Designing an antibody Fv against a chorismate mutase domain protein

The target was a chorismate mutase domain-containing protein from Mycoplasmatota, possibly represented here by just one domain. Its binding site combined a helical face, the loop that follows it, and the helix at the end of the chain.

Target sequence: MQEIAQLRQSIDEIDKELQRLFIARMETVRSIADVKIAHDLSVYDRERELQVIAANLSRIAGSPYADYYKTFLETVMLLSKEYQKSIVRSAL

The binder was an antibody Fv, and residues are numbered sequentially along each chain rather than by an antibody convention.

Starting design: VH: EVQLQQSGAELVRPGASVKLSCKASGYTFTDYYMHWVKQTPVHGLEWIGAIDPYDGDPVYNQKFKGKATLTADISSTTAYMELRSLTSEDSAVYFCISIIFSEGKAYWGQGTTLTVSS VL: DIVMTQSPSSLAVSAGEKVTLSCKSSQSLYLSNSKRNLLAWYQQKPGLSPTLLIYWASTRASGVPDRFTGSGSGTDFTLTITSVQAEDLAVYYCKQSLNSPTFGGGTKLEIK

On the target, the helical face ran from Ser31 to His39, the loop from Asp40 to Tyr44, and the final stretch from Lys85 to Leu92. Each round made replacements in the parent sequence, meaning the best design up to that point. All structures and binding effects were computed, and only experiments could confirm them.

Round 1. The heavy-chain replacement Y54W changed a CDR-H2 tyrosine that packed against target Tyr44. With it included, the binder was predicted to underperform the parent sequence, which was kept. Tryptophan still met Tyr44 and also reached target Arg46. The extra contact did not pay off, perhaps because the larger ring fitted this edge of the loop less well.

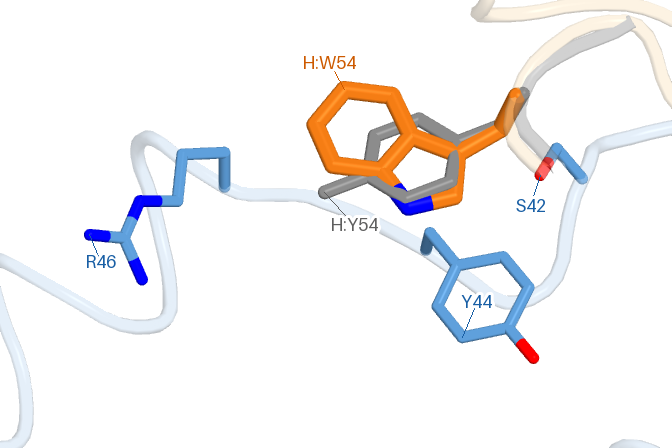
Heavy-chain Y54W near target Ser42, Tyr44 and Arg46, with the old side chain in gray, the new one in orange and target residues in blue. In every panel, a dashed line is a polar contact in that particular model; the description keeps to bonds found in a majority of the models.

Round 2. Heavy-chain P58D replaced a CDR-H2 proline whose backbone hydrogen-bonded to target Arg89. The variant showed a large predicted loss in affinity and was dropped. It could not be placed reliably on the target. Proline restricts the backbone, so it may have held this segment in the shape needed to meet Arg89.

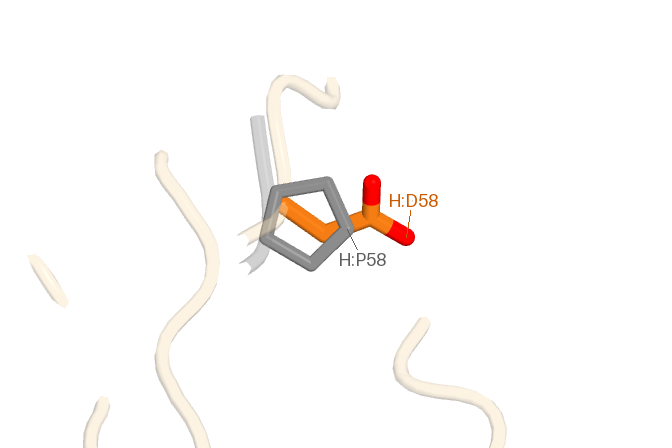
Heavy-chain P58D overlaid on the parent's pose, with no target residue near enough to draw.

Round 3. Heavy-chain Y33I altered a CDR-H1 tyrosine lying against target Asp40, Leu41, Val88 and Leu92. This binder was predicted to bind far more weakly than the parent sequence and was set aside. Its position on the target was uncertain. The broad ring had spanned the loop and the final stretch, which a shorter, branched side chain probably could not do.

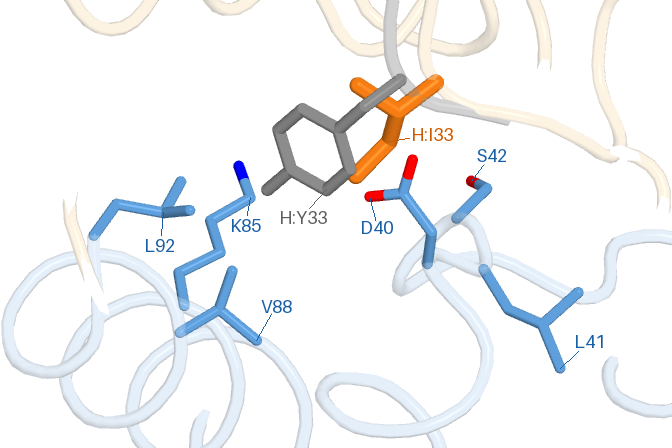
Heavy-chain Y33I with target Asp40, Leu41, Ser42, Lys85, Val88 and Leu92.

Round 4. Heavy-chain Y54S returned to the tyrosine resting on target Tyr44. Following this replacement, the binder was expected to bind much less tightly, so tyrosine stayed. No dependable model of the complex emerged. Since tryptophan had cost less than serine, the position seemed to need an aromatic surface, with tyrosine the best fit of those tried.

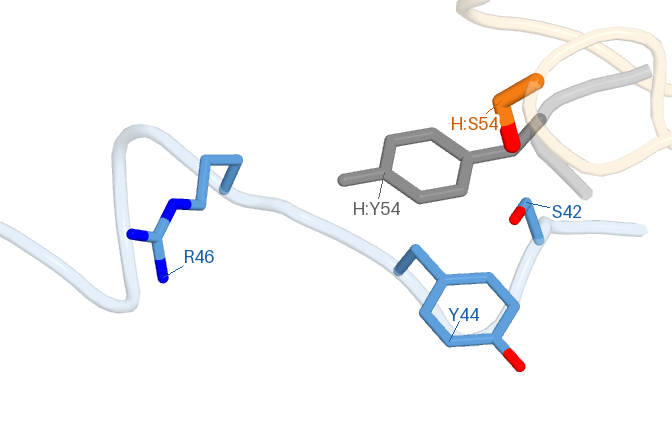
Heavy-chain Y54S overlaid on the parent's pose, near target Ser42, Tyr44 and Arg46.

Round 5. Heavy-chain D52N changed a CDR-H2 aspartate that hydrogen-bonded to target Ser42 and formed a salt bridge with Lys85. Compared with the parent sequence, the binder showed a large computed loss of affinity and was discarded. Its binding geometry was unresolved. Asparagine keeps roughly the shape of aspartate but lacks its charge, which suggested that pairing with Lys85 mattered.

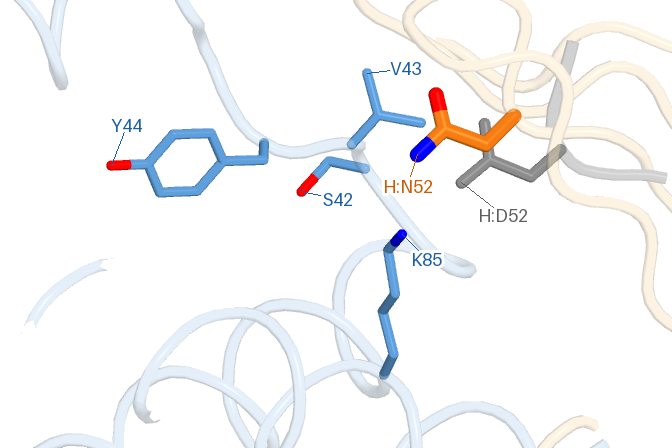
Heavy-chain D52N with target Ser42, Val43, Tyr44 and Lys85.

Round 6. Heavy-chain D57M was combined with light-chain S100D. The aspartate had formed salt bridges with target Lys85 and Arg89, while the CDR-L3 serine had hydrogen-bonded to the backbone of target Ala91 and Leu92. With both included, the binder was predicted to fall far behind the parent sequence, and neither was retained. The complex could not be modelled with confidence. Lost charge pairing and a new charge beside the target's chain end were both plausible causes, and the round could not separate them.

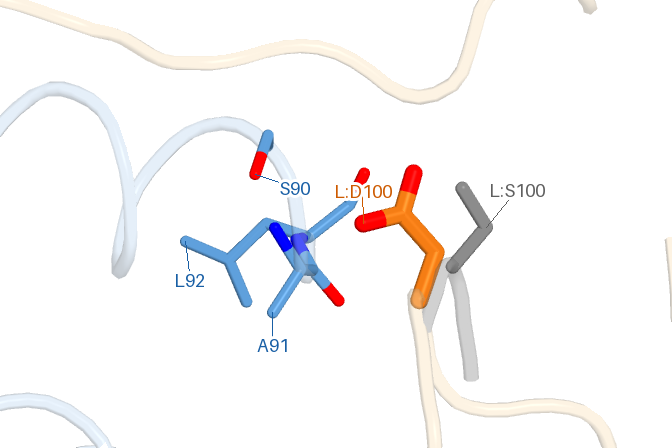
Light-chain S100D overlaid on the parent's pose, near target Ser90, Ala91 and Leu92.

Round 7. Light-chain L31F replaced a CDR-L1 leucine nestled against target Asp34 and Ile37. The variant suffered a large loss in predicted affinity, and leucine was kept. No trustworthy placement was found. A rigid phenyl ring may have been too bulky for this spot on the helix.

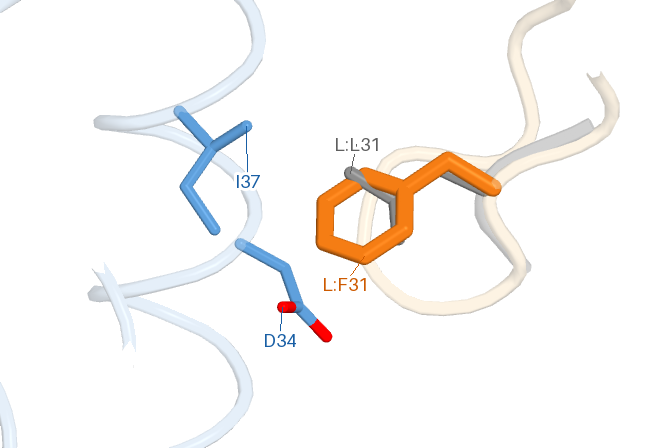
Light-chain L31F overlaid on the parent's pose, near target Asp34 and Ile37.

Round 8. Heavy-chain Y32Q and P58V were made together. The CDR-H1 tyrosine had contacted target Leu41, and the proline's backbone had bonded to target Arg89. This binder was predicted to bind far more weakly than the parent sequence, so both were dropped. Its orientation remained uncertain. Removing either an aromatic contact or the proline's constraint could have been responsible.

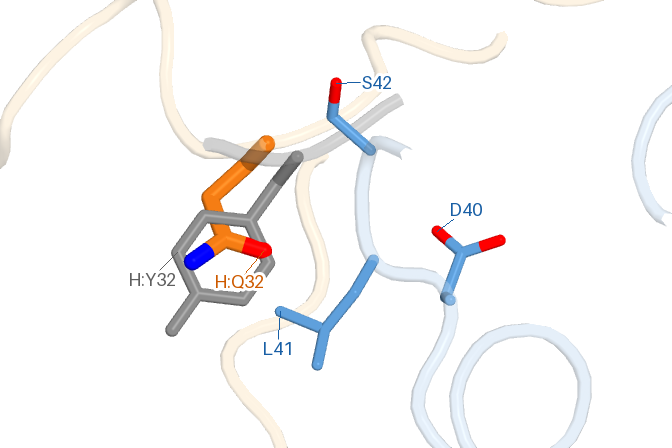
Heavy-chain Y32Q overlaid on the parent's pose, near target Asp40, Leu41 and Ser42.

Round 9. Heavy-chain Y32S changed only the tyrosine beside target Leu41. After this replacement, the binder was expected to bind less tightly, and the parent sequence stood. There was no reliable structure from which to read new contacts. A small polar side chain would presumably cover the hydrophobic Leu41 less well than a ring.

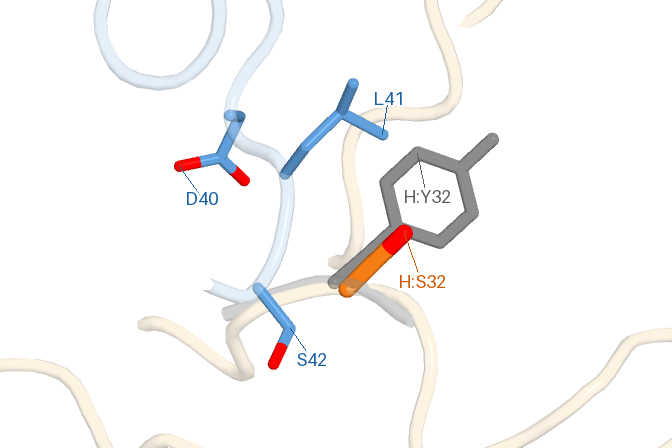
Heavy-chain Y32S with target Asp40, Leu41 and Ser42.

Round 10. Heavy-chain F101Y was paired with light-chain N33G. The CDR-H3 phenylalanine had packed against target Ala38 and His39, and the CDR-L1 asparagine had touched target Ser31 and hydrogen-bonded to Asp34. Relative to the parent sequence, the binder showed a predicted gain in affinity, and both replacements were carried forward. Tyrosine kept the ring's contacts, while glycine bonded to Asp34 through its backbone. Light-chain Ser34 also came against target Asp34, and heavy-chain Asp52 against target Ser42. The Fv may have settled closer, although neither replacement could be credited alone.

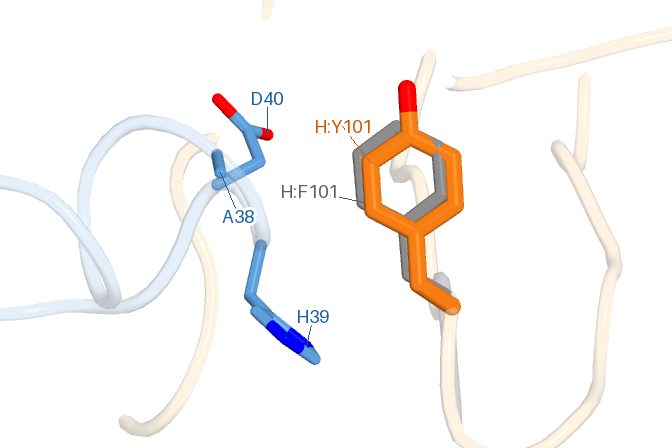
Heavy-chain F101Y with target Ala38, His39 and Asp40.

Round 11. Light-chain S100G removed the side chain of the serine that bonded to the backbone of target Ala91 and Leu92. With it included, the binder was predicted to outbind the parent sequence and took its place. Glycine kept the backbone bond to Ala91 but lost the bond to Leu92. These contacts did not explain the gain, though glycine's flexibility may have eased the fit.

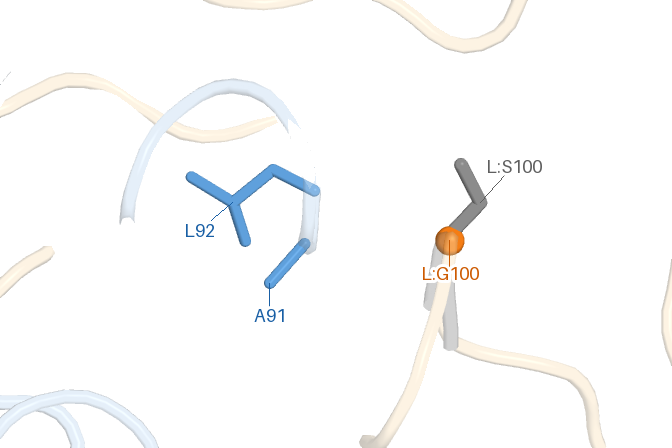
Light-chain S100G with target Ala91 and Leu92.

Round 12. Heavy-chain Y33E revisited a tyrosine that now contacted target Asp40, Leu41, Ser42, Val88 and Leu92, with a backbone hydrogen bond to Asp40. The variant showed a steep computed loss in affinity and was dropped. It could not be positioned with confidence. Glutamate would bring negative charge near Asp40 and hydrophobic side chains, but the earlier loss with isoleucine pointed to the missing ring as the shared problem.

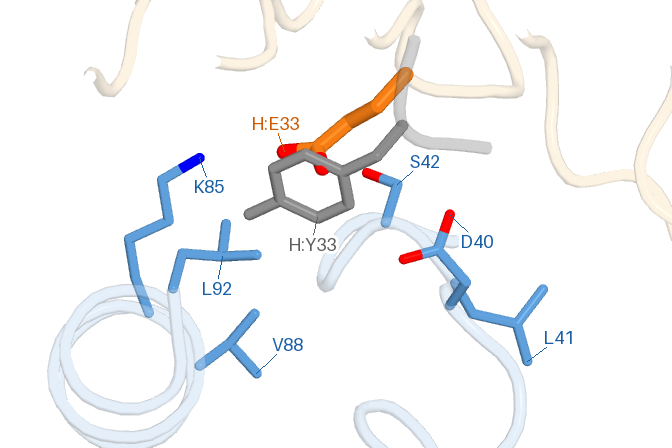
Heavy-chain Y33E overlaid on the parent's pose, near target Asp40, Leu41, Ser42, Lys85, Val88 and Leu92.

Round 13. Heavy-chain D55Y accompanied light-chain S34Y. The CDR-H2 aspartate had hydrogen-bonded to target Tyr44 and formed a salt bridge with Lys85, and the CDR-L1 serine had rested on target Asp34 and Val35. This binder was predicted to bind far more weakly than the parent sequence, and neither replacement was kept. The modelled arrangement was unreliable. Lost charge at the first position or added bulk at the second could have done the damage.

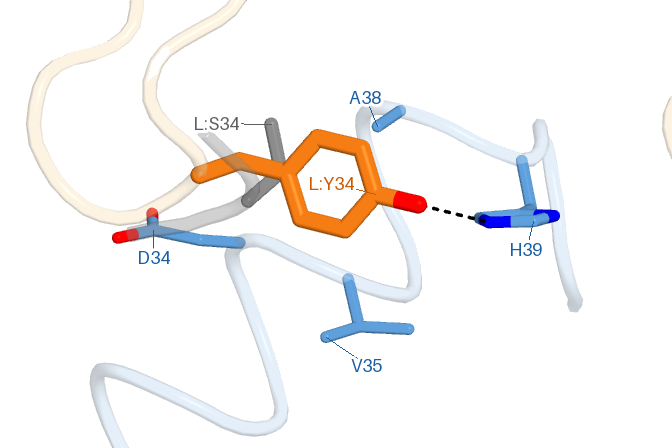
Light-chain S34Y with target Asp34, Val35, Ala38 and His39.

Round 14. Light-chain G33W replaced the glycine whose backbone bonded to target Asp34. Following this change, the binder was expected to bind much less tightly, so glycine remained. Tryptophan lay against target Arg30, Ser31 and Asp34, and heavy-chain Tyr101 gained contact with target Asp40, but the glycine's hydrogen bond was gone. The large ring probably hindered the loop's close approach to the helix.

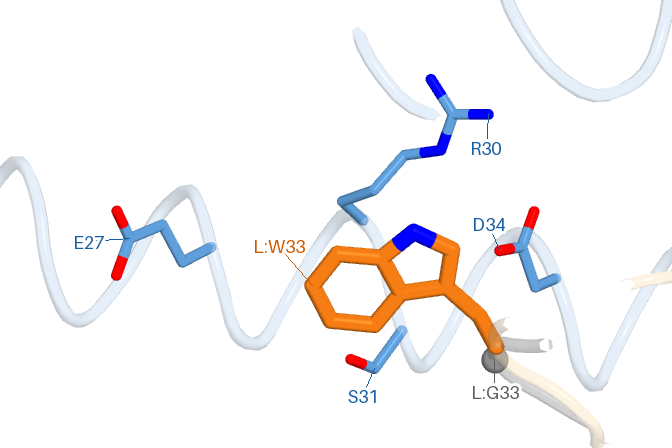
Light-chain G33W with target Glu27, Arg30, Ser31 and Asp34.

Round 15. Light-chain L31V shortened the leucine touching target Asp34 and Ile37. In comparison with the parent sequence, the binder showed a predicted loss of affinity and was set aside. Valine still touched Asp34 but no longer reached Ile37. Taken with the phenylalanine result, this suggested that leucine was long enough to make the hydrophobic contact without crowding it.

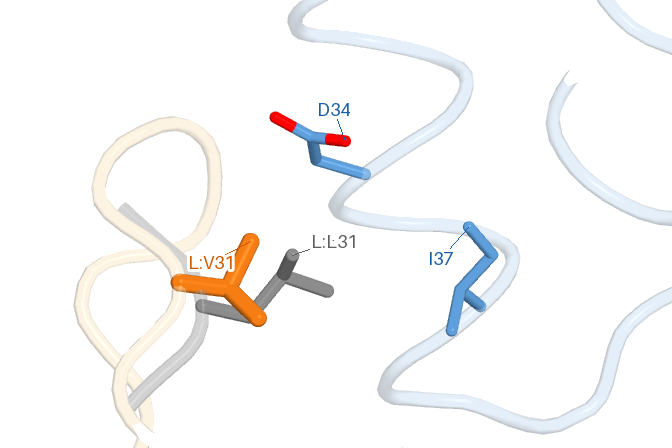
Light-chain L31V with target Asp34 and Ile37.

Round 16. Light-chain G33D again changed the glycine bonded to target Asp34. With it included, the binder was predicted to underperform the parent sequence, which was retained. Aspartate hydrogen-bonded to target Ser31 but sat close to the like charge of Asp34. Heavy-chain Tyr101 gained contact with target Asp40, while the packing gained by heavy-chain Asp52 and light-chain Ser34 in round 10 disappeared. Repulsion probably contributed, and the tryptophan result suggested that space was also limited.

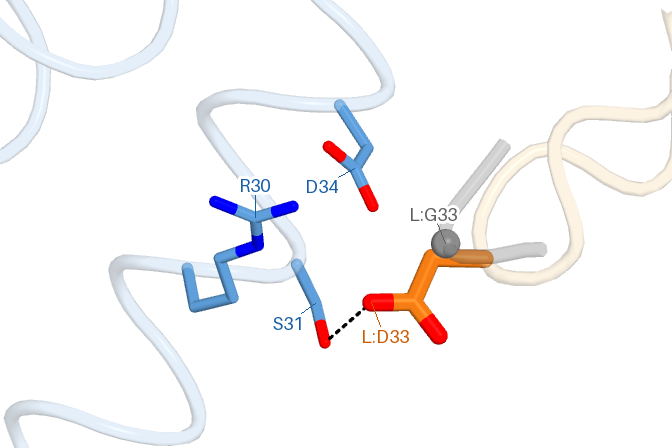
Light-chain G33D with target Arg30, Ser31 and Asp34.

Round 17. Heavy-chain D55Y was tried alone, replacing the aspartate that engaged target Tyr44 and Lys85. The variant showed a large predicted loss in affinity and was discarded. Again no dependable complex emerged, most likely because tyrosine could not supply the salt bridge. This replacement was sufficient for a loss like that of round 13, leaving the effect of light-chain S34Y unknown.

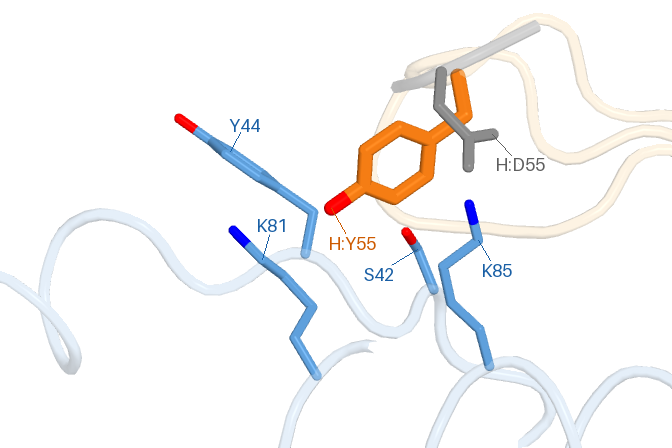
Heavy-chain D55Y with target Ser42, Tyr44, Lys81 and Lys85.

Round 18. Heavy-chain I99N changed a CDR-H3 isoleucine that packed against target Asp40. This binder was predicted to bind more strongly than the parent sequence, and the replacement was kept. Asparagine preserved the packing and added a hydrogen bond to Asp40. An amide of similar size probably suited the carboxylate better than a hydrocarbon that could offer it no polar partner.

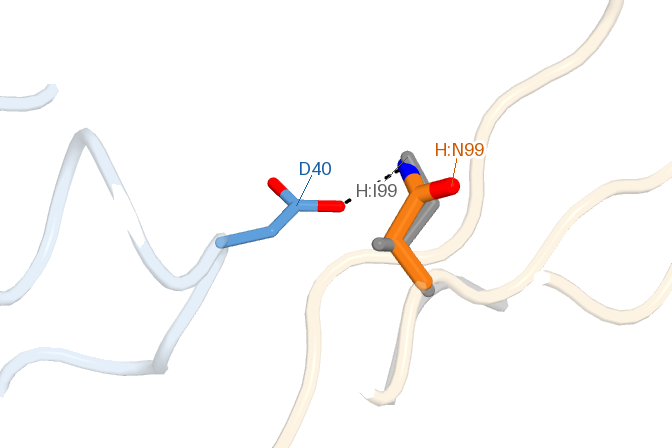
Heavy-chain I99N with target Asp40.

The best design overall came from round 18 and carried heavy-chain I99N and F101Y with light-chain N33G and S100G. It was predicted to bind far better than the starting design, and its interface was modelled with confidence.

Final design: VH: EVQLQQSGAELVRPGASVKLSCKASGYTFTDYYMHWVKQTPVHGLEWIGAIDPYDGDPVYNQKFKGKATLTADISSTTAYMELRSLTSEDSAVYFCISNIYSEGKAYWGQGTTLTVSS VL: DIVMTQSPSSLAVSAGEKVTLSCKSSQSLYLSGSKRNLLAWYQQKPGLSPTLLIYWASTRASGVPDRFTGSGSGTDFTLTITSVQAEDLAVYYCKQSLNGPTFGGGTKLEIK

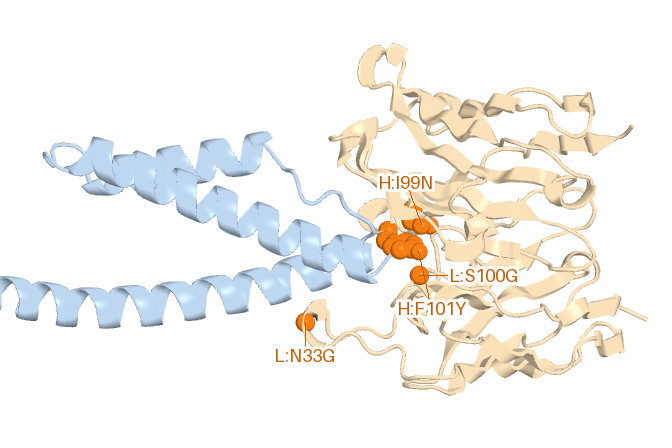
The whole final complex, with the target in pale blue, the binder in pale orange and side chains that differ from the start as orange spheres.

Against the target's final helix, the predictions favored negative charge facing Lys85 and Arg89. Heavy-chain Asp52 and Asp55 had the clearest support, Asp57 was changed only as part of a pair, and the neighboring Pro58 appeared worth preserving. Around the target's loop, they favored heavy-chain tyrosines at position 32 against Leu41, at 33 reaching across to Val88 and Leu92, and at 54 against Tyr44. Target Asp40 was best served by hydrogen-bonding partners, namely heavy-chain Asn99 alongside the untested His35.

In the light chain, the predictions favored Leu31 against target Ile37, Gly33 beside target Asp34 and Gly100 beside target Ala91. Aromatic rings on heavy-chain Tyr101 and light-chain Trp56 covered target His39, though their individual contributions were not isolated. The changes to avoid, on these predictions, were neutralizing the CDR-H2 aspartates, giving up the tyrosine rings around the loop, and pressing bulk or negative charge against the helix at target Asp34.